The target was the CdiI immunity protein domain-containing protein from Bacillaceae.

Target sequence: MKIKEEFKYLKYFYDGYYNQSYDDTLDDRFIDFKDLENDWWIQKLREDIRKLEQVFIQEDIEKWIEIEALVHEDSLRYLPFSFGEEFIKTAKRHLF

Starting antibody Fv, numbered sequentially along each chain: VH: QVQLQESGPGLVKPSETLSLTCTVSGFTSPNYNEHWVRQAPGKGLEWLGVINKRGAHRYNTPFTSRLTISVDTSKNQFSLKLSSVTAADTAVYYCARHEQRAMVHWGQGTLVTVSS VL: EIVLTQSPDFQSVTPKEKVTITCRASQSVETYLHWYQQKPDQSPKLLIKHASQLHSGIPSRFSGSGSGTDFTLTINSLEAEDAATYYCQQTFQAPYTFGQGTKLEIK

Here is the predicted structure of the unmutated complex.
Amino acid sequence: MKIKEEFKYLKYFYDGYYNQSYDDTLDDRFIDFKDLENDWWIQKLREDIRKLEQVFIQEDIEKWIEIEALVHEDSLRYLPFSFGEEFIKTAKRHLF
Amino acid sequence: QVQLQESGPGLVKPSETLSLTCTVSGFTSPNYNEHWVRQAPGKGLEWLGVINKRGAHRYNTPFTSRLTISVDTSKNQFSLKLSSVTAADTAVYYCARHEQRAMVHWGQGTLVTVSS
Amino acid sequence: EIVLTQSPDFQSVTPKEKVTITCRASQSVETYLHWYQQKPDQSPKLLIKHASQLHSGIPSRFSGSGSGTDFTLTINSLEAEDAATYYCQQTFQAPYTFGQGTKLEIK
């Protein structure tokens, strides 16, 4: 499966809610995502977060770099592996 | 109950910025999303964008470079700015509030004419 | 973007008749489809939310059905006051597009 298809809802979150036009916190970005999006989109983002967590746990660095390239492309935000734990914890705090 | 009222200049010159304010009155849920919708004379409804009370927003794609929606929670107002207007931007502009994703409350609308 | 196509564009109708208006989405919108009525020189007014839920204060002659891509607004016994333009709107995915509208006129 192409990374673009596998993580398209993570990319949607980055492009719409976690891009360079915002200057507040990642917590704020998830709060606003939940406020502006319906339950269907929230569930799809949960699915992509679960997949991202598996990539993180498996330490699949090559796949992680591909995921970061996808989410960075239009949002200009980063997801280095060193940020992965904090990103996933924050996502789970708001979405789960 | 909840009332929305659009205000702003009815005439705007081409290439200038259209600027409107929606004032919200009456009691409402503390969590709400406000929309702008326009309707060119004799045409259908066109969704422009949405904003929440925190300032997070989504814009219709053709407008992403020209449209700014903002909120002032201390005044219960949200505003629309549309830059570089042309005659194609002549329309009645509505603000609306959704409840459970449906636009339940609408302002009366204000006609903005773009003309020299 | 999700395109909503309404049918018919125009309909001239006799009071007391049953009227059916359809809205077809270019992709699934689940049940995030709403119907509005707009009379001349007035703001749109919500009739039906989430495909089939009658909004408070709307006469029971109005009903809605459908999910996914095919939706229907029904007026079971048309009143003269129902002469208006009707719009569907999806709020499944931004941009939250409207259909092109269906104008009902009284014969």
């Amino acid at each position: 499966m192409k990374i673009k298809e596998e993580f398209k809802y993570l990319k949607y979150f980055y492009d719409g809610y976690y891009n360079q036009s915002y200057d507040d916190t990642l917590d704020d970005r998830f709060i606003d995502f939940k406020d502006l999006e319906n339950d269907w989109w929230i569930q799809k983002l949960r699915e992509d977060i679960r997949k991202l967590e598996q990539v993180f746990i498996q330490e699949d660095i090559e796949k992680w770099i591909e995921i970061e390239a996808l989410v960075h492309e239009d949002s200009l935000r980063y997801l280095p592996f060193s940020f992965g734990e904090e990103f996933i914890k924050t996502a789970k705090r708001h979405l789960f | 109950q909840v009332q929305l009222q659009e205000s702003g200049p009815g005439l705007v010159k081409p290439s200038e910025t259209l600027s409107l304010t929606c004032t919200v009155s009456g009691f409402t849920s503390p969590n709400y999303n406000e929309h702008w919708v326009r309707q060119a004379p004799g045409k259908g409804l066109e969704w422009l964008g949405v904003i929440n009370k925190r300032g997070a927003h989504r814009y219709n794609t053709p407008f992403t470079s020209r449209l700014t929606i903002s909120v002032d929670t201390s005044k219960n107002q949200f505003s629309l700015k549309l830059s570089s207007v042309t005659a194609a931007d002549t329309a009645v502009y509505y603000c609306a509030r959704h409840e459970q994703r449906a636009m339940v409350h609408w302002g009366q609308g204000t006609l903005v004419t773009v003309s020299s | 973007e999700i395109v909503l196509t309404q049918s018919p564009d125009f309909q001239s109708v006799t009071p007391k008749e049953k009227v059916t208006i359809t809205c077809r989405a270019s992709q699934s919108v689940e049940t995030y489809l709403h119907w509005y009525q707009q009379k001349p020189d007035q703001s749109p007014k919500l009739l039906i939310k989430h495909a089939s839920q009658l909004h408070s204060g709307i006469p029971s002659r109005f009903s809605g059905s459908g999910s996914g891509t095919d939706f229907t607004l029904t007026i079971n016994s048309l009143e003269a006051e129902d002469a208006a333009t009707y719009y569907c709107q999806q709020t499944f995915q931004a941009p939250y597009t409207f259909g092109q509208g269906t104008k009902l006129e009284i014969k």

All structures and outcomes described here were computed by a predictive model, and no binding was measured.

The first mutant, VH Asn52 to His, was strongly disfavored by the calculation. In the starting design, this CDR-H2 asparagine hydrogen-bonded to target Asp32 and Asp35, a natural job for a small amide facing two carboxylates. With histidine, the Fv could not be placed reliably, so I could only infer that the larger ring suited that space poorly.

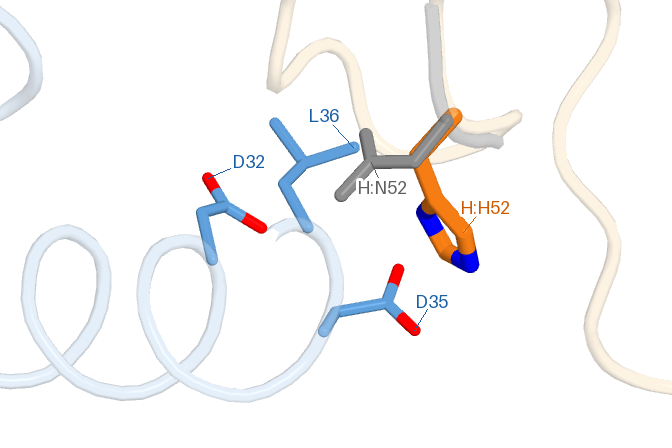
VH Asn52 to His overlaid on the earlier pose near target Asp32, Asp35 and Leu36, with the old side chain gray, the new one orange and target residues blue. The close-ups each come from a single predicted structure, whose polar contacts are dashed; the text goes by what most predictions agree on, which may be fewer bonds.

Changing VH Arg54 to Tyr together with VH Arg101 to Gln gave a poorer predicted binder than the start. In CDR-H2, tyrosine still lay against target Ile31 but gave up the salt bridges to Asp28 and Asp32. In CDR-H3, glutamine kept contact with target Asn38 but lost the hydrogen bonds to the backbone of Asp35, Leu36 and Glu37. New hydrogen bonds from VL Tyr32 and VL Thr91 did not compensate. Removing positive charge beside an acidic surface was a plausible cost, though neither edit could be singled out.

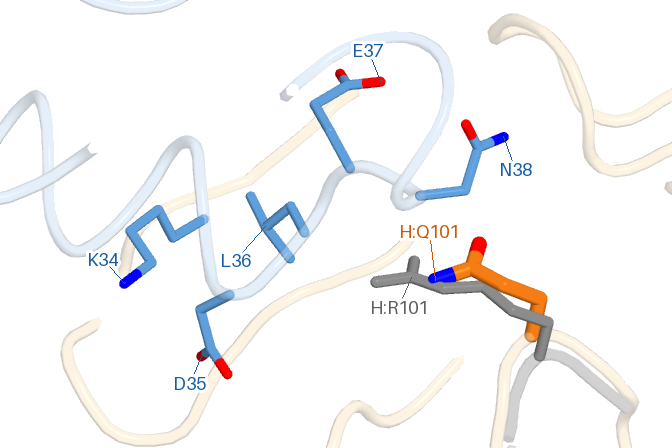
VH Arg101 to Gln beside target Lys34 through Asn38.

The mutant combining VH Asn52 to Leu and VH Arg101 to Thr ranked far below the start, and it yielded no trustworthy complex. Leucine is close to asparagine in size but cannot hydrogen-bond to the target aspartates, while threonine lacks arginine's reach. Either loss might have contributed.

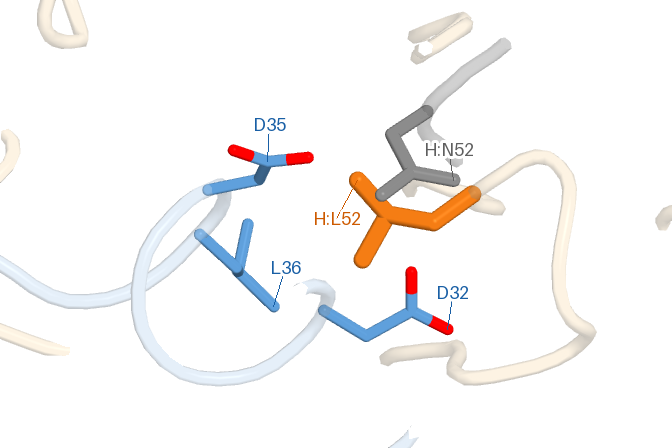
VH Asn52 to Leu with target Asp32, Asp35 and Leu36.

VH Ala56 to Asn, paired with VH His57 to Phe, was predicted to bind much more weakly than the start. These CDR-H2 neighbors had made modest contacts, the alanine resting against target Asp32 and the histidine grazing target Tyr22 and Leu36. Added bulk may have crowded the loop, but the mutant's placement was too uncertain to tell.

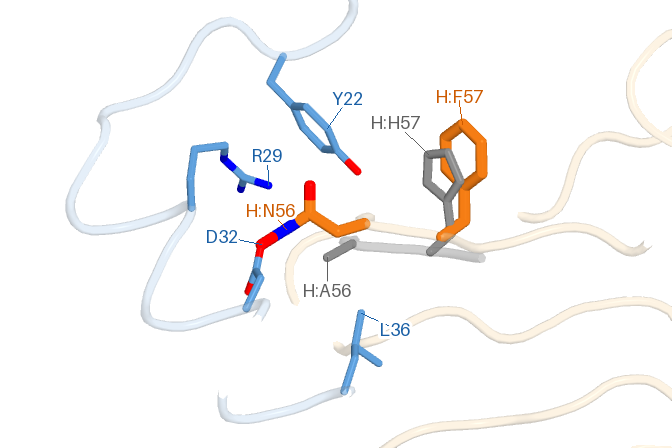
VH Ala56 to Asn and VH His57 to Phe near target Tyr22, Arg29, Asp32 and Leu36.

On the other chain, VL Tyr32 to Ile with VL Phe92 to Tyr ranked far lower than the start. The original CDR-L1 tyrosine had leaned on target Asn38. The CDR-L3 phenylalanine had packed against target Trp40 while its backbone hydrogen-bonded to Asn38 and Trp41. Both edits thus fell on one patch, and no dependable binding mode emerged to separate them.

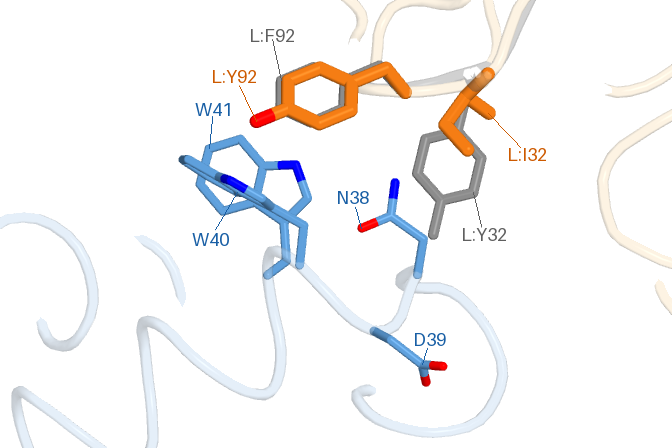
VL Tyr32 to Ile and VL Phe92 to Tyr, overlaid on the earlier pose beside target Asn38 through Trp41.

VH Gln100 to Asp was favored by the calculation and replaced the start as the best design so far. Neither residue at this CDR-H3 position made a consistent contact with the target. Elsewhere, the backbone of VL Thr91 gained a hydrogen bond to target Asn38, and VH Arg101 stopped packing against target Glu37. An indirect effect on loop shape was possible, but the contacts offered no clear explanation.

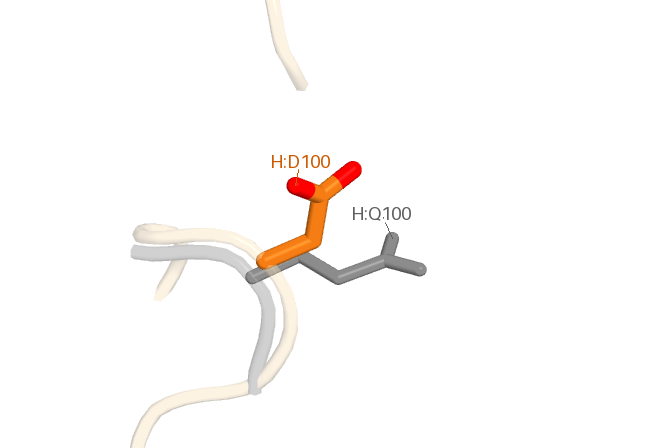
VH Gln100 to Asp, with no target residue near enough to be drawn.

Adding VH Glu34 to Asp and VL Ala94 to Tyr produced a far better predicted binder. VH residue 34, in CDR-H1, had no persistent target contact in either form. In CDR-L3, however, tyrosine reached what alanine had not, packing against target Leu36 and Glu37 and hydrogen-bonding to the Leu36 backbone. VL Tyr96 lost its own bond to that backbone, and VH Asn52 gained packing against target Asp35. The new ring, offering both surface and a polar tip, seemed the likelier cause, although the edits were not tested apart. Both were carried forward with VH Asp100 in the best design so far.

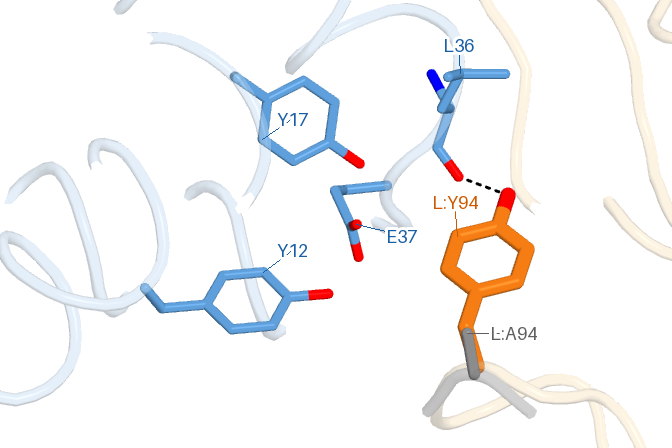
VL Ala94 to Tyr among target Tyr12, Tyr17, Leu36 and Glu37.

On that background, VH Arg58 to Met ranked about the same and was not kept. The CDR-H2 arginine had hydrogen-bonded to target Tyr12 and Tyr17 and formed a salt bridge with Glu37, whereas methionine simply lay against Tyr17. Meanwhile VH Arg54 traded its packing on target Ile31 for a salt bridge to Asp24. The new contacts may have balanced those lost.

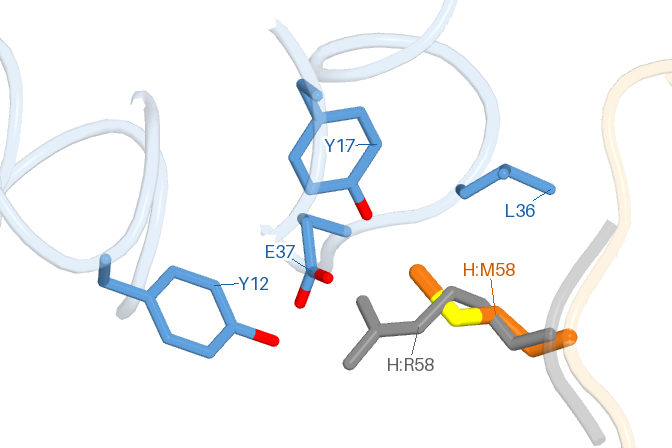
VH Arg58 to Met with target Tyr12, Tyr17, Leu36 and Glu37.

VL Phe92 to His was computed to be roughly neutral, so phenylalanine stayed. Histidine preserved both backbone hydrogen bonds and the contact with target Trp40. It added a hydrogen bond to target Asn38, and VL Glu30 gained one to target Trp40. Such bonds replace bonds to water, which may be why they brought no net advantage.

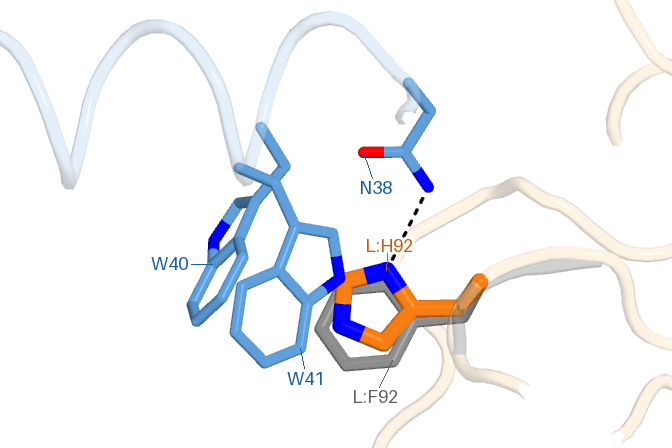
VL Phe92 to His beside target Asn38, Trp40 and Trp41.

The calculation strongly disfavored VH Arg101 to His with VL Tyr32 to Asp, relative to the best design so far. Both original residues had packed against target Asn38, and the arginine also bonded to the preceding backbone. Exchanging an aromatic ring for a carboxylate near an acidic target could have been costly, but there was no reliable structure in which to check that.

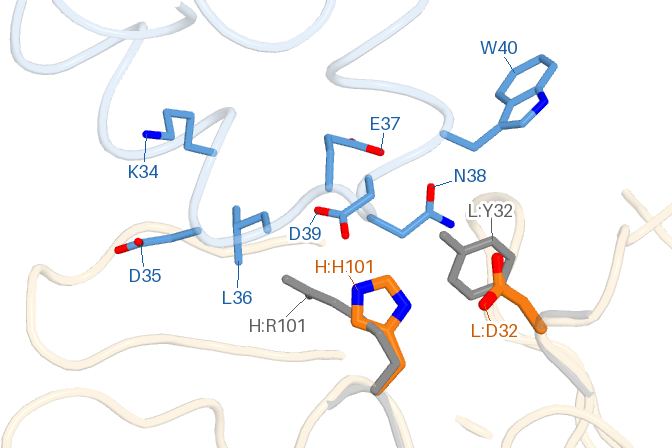
VH Arg101 to His and VL Tyr32 to Asp, overlaid on the earlier pose along target Lys34 through Trp40.

VL Phe92 to Tyr, this time alone, was predicted to bind more weakly than the best design so far. The ring still met target Trp40, and the backbone still bonded to target Asn38 and Trp41. The contacts therefore left the cost of the extra hydroxyl unexplained.

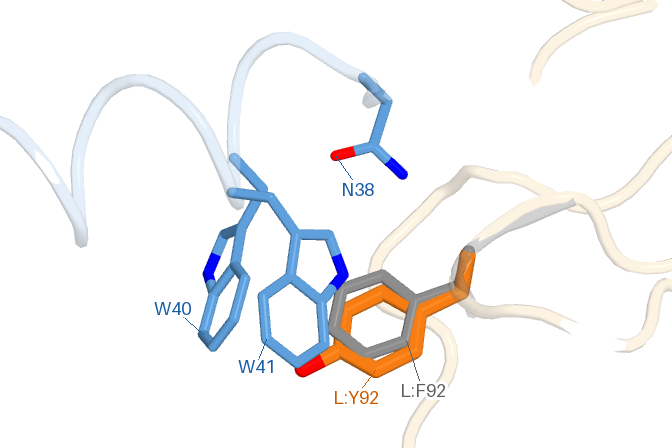
VL Phe92 to Tyr beside target Asn38, Trp40 and Trp41.

The mutant carrying VH Arg54 to His and VH Arg58 to Leu ranked far lower than the best design so far. Histidine only brushed target Asp35, and leucine settled against target Leu36. Gone were the salt bridges to target Asp28, Asp32 and Glu37, along with the hydrogen bonds to Tyr12 and Tyr17. Since methionine had been tolerated at VH position 58, I suspected the loss of VH Arg54, although branched leucine need not behave like methionine.

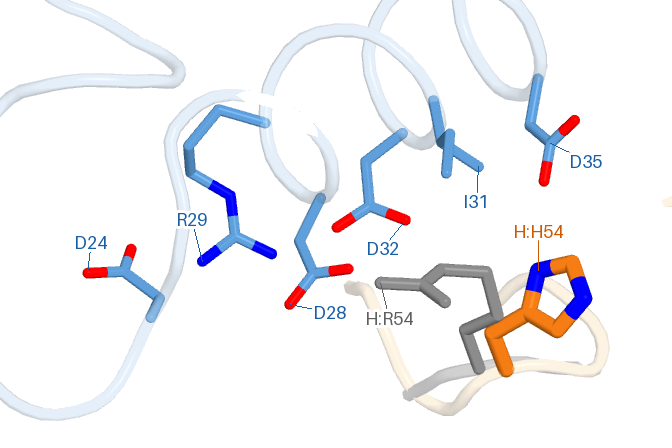
VH Arg54 to His near target Asp28, Ile31, Asp32 and Asp35.

VH Asn52 to Met was computed to be highly unfavorable. The Fv shifted, and instead of bonding to target Asp32 and Asp35, the new side chain lay against target Asp74, Ser75 and Leu76. VH Asn33 lost its hydrogen bond to the target Asp35 backbone, VH Arg54 its salt bridge to target Asp28, and VH Arg58 its hydrogen bond to target Tyr12. Taken with the histidine and leucine mutants, this suggested that the short amide helped hold the interface in register.

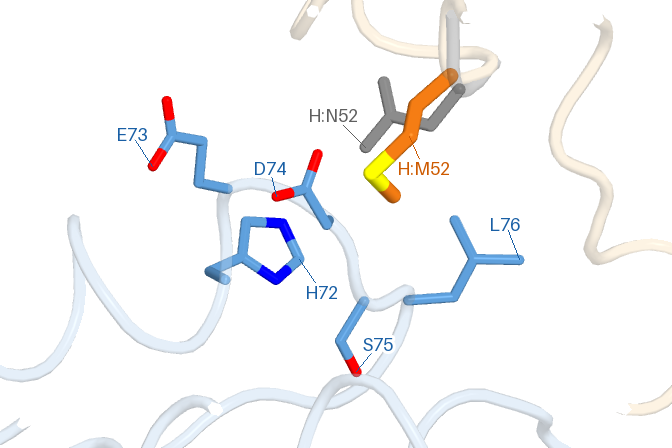
VH Asn52 to Met near target His72 through Leu76, with the old binder overlaid on the new pose.

VL Tyr32 to Thr plus VL Tyr94 to Trp gave a much poorer predicted binder than the best design so far. Threonine scarcely reached target Asn38, which also lost its contacts with VH Arg101 and VL Thr91. Tryptophan stayed against target Leu36 and hydrogen-bonded to Glu37, but no longer bonded to the Leu36 backbone. Loosening at either site could have accounted for the drop.

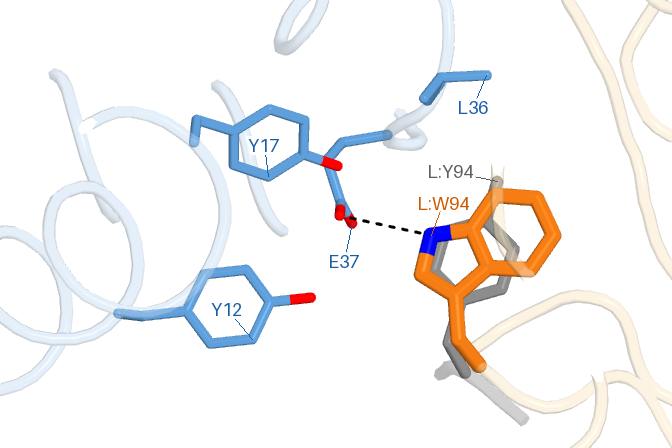
VL Tyr94 to Trp among target Tyr12, Tyr17, Leu36 and Glu37.

VH Asn33 to Lys with VH Arg101 to Asn ranked about level with the best design so far and was not adopted. In CDR-H1, lysine retained the hydrogen bond to the target Asp35 backbone and added packing against Asp35 and Leu36. The new asparagine lost arginine's bonds to the target backbone and made only glancing contact with Asn38, while VH Asn52 ceased packing against target Asp35. Either lysine compensated, or the arginine mattered less than its contacts implied.

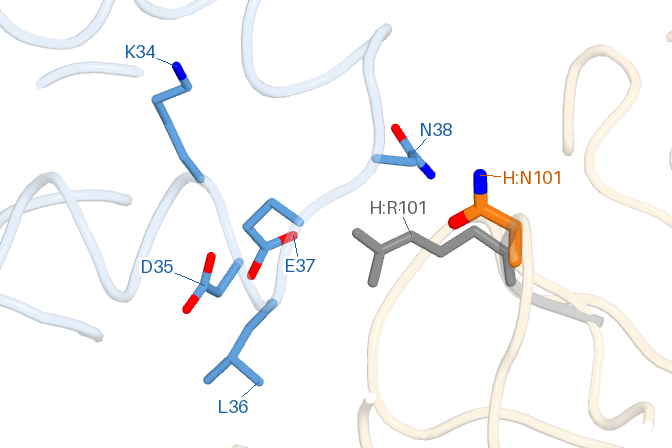
VH Arg101 to Asn beside target Lys34 through Asn38.

VH Arg101 to Tyr left predicted binding essentially unchanged, and arginine was retained. Tyrosine hydrogen-bonded to the target backbone only at Glu37, but it packed against both Glu37 and Asn38. Aromatic packing apparently could stand in for some of the polar contacts, and a positive charge was not required here.

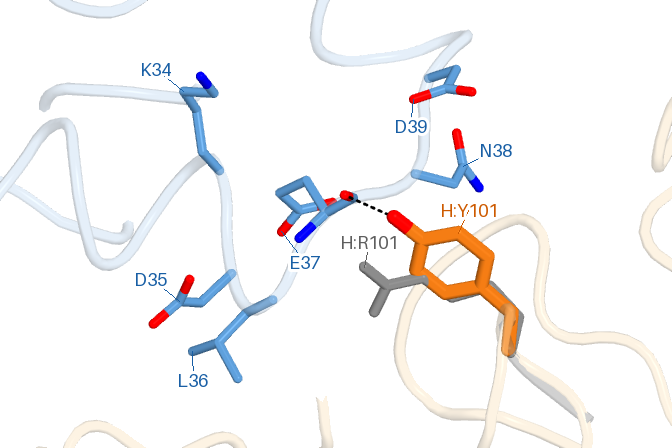
VH Arg101 to Tyr along target Lys34 through Asp39.

The best design overall carried VH Glu34 to Asp, VH Gln100 to Asp and VL Ala94 to Tyr. It ranked far higher than the start, and its interface was predicted with confidence.

Final sequence: VH: QVQLQESGPGLVKPSETLSLTCTVSGFTSPNYNDHWVRQAPGKGLEWLGVINKRGAHRYNTPFTSRLTISVDTSKNQFSLKLSSVTAADTAVYYCARHEDRAMVHWGQGTLVTVSS VL: EIVLTQSPDFQSVTPKEKVTITCRASQSVETYLHWYQQKPDQSPKLLIKHASQLHSGIPSRFSGSGSGTDFTLTINSLEAEDAATYYCQQTFQYPYTFGQGTKLEIK

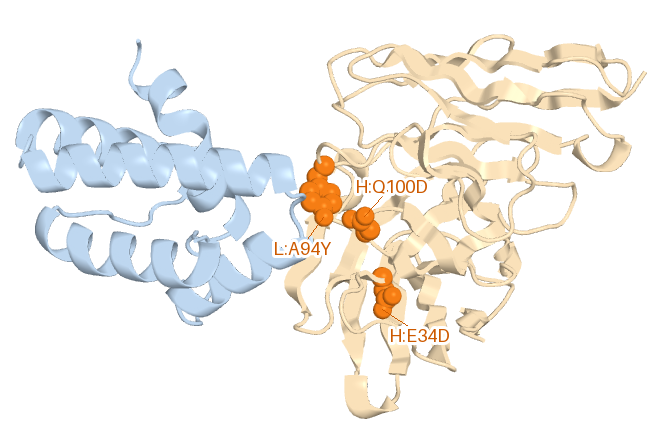
The whole final complex, with the target pale blue, the binder pale orange and the side chains that differ from the start as orange spheres.

Against the target's acidic helix, the predictions favored a small amide at VH position 52 for Asp32 and Asp35 and, judging from paired edits, an arginine at VH position 54 for Asp28 and Asp32. Along target Leu36 to Trp41, they favored aromatic rings: tyrosine at VL positions 32 and 94, again on paired evidence, and phenylalanine or histidine at VL position 92. Aspartate was preferred to glutamine at VH position 100 despite making no steady contact. There was more freedom at VH position 58, which accepted methionine, and VH position 101, which accepted tyrosine. The calculations argued against bulkier or nonpolar residues at VH position 52, tyrosine at VL position 92, and the combinations that enlarged VH residues 56 and 57 or removed the ring of VL Tyr32.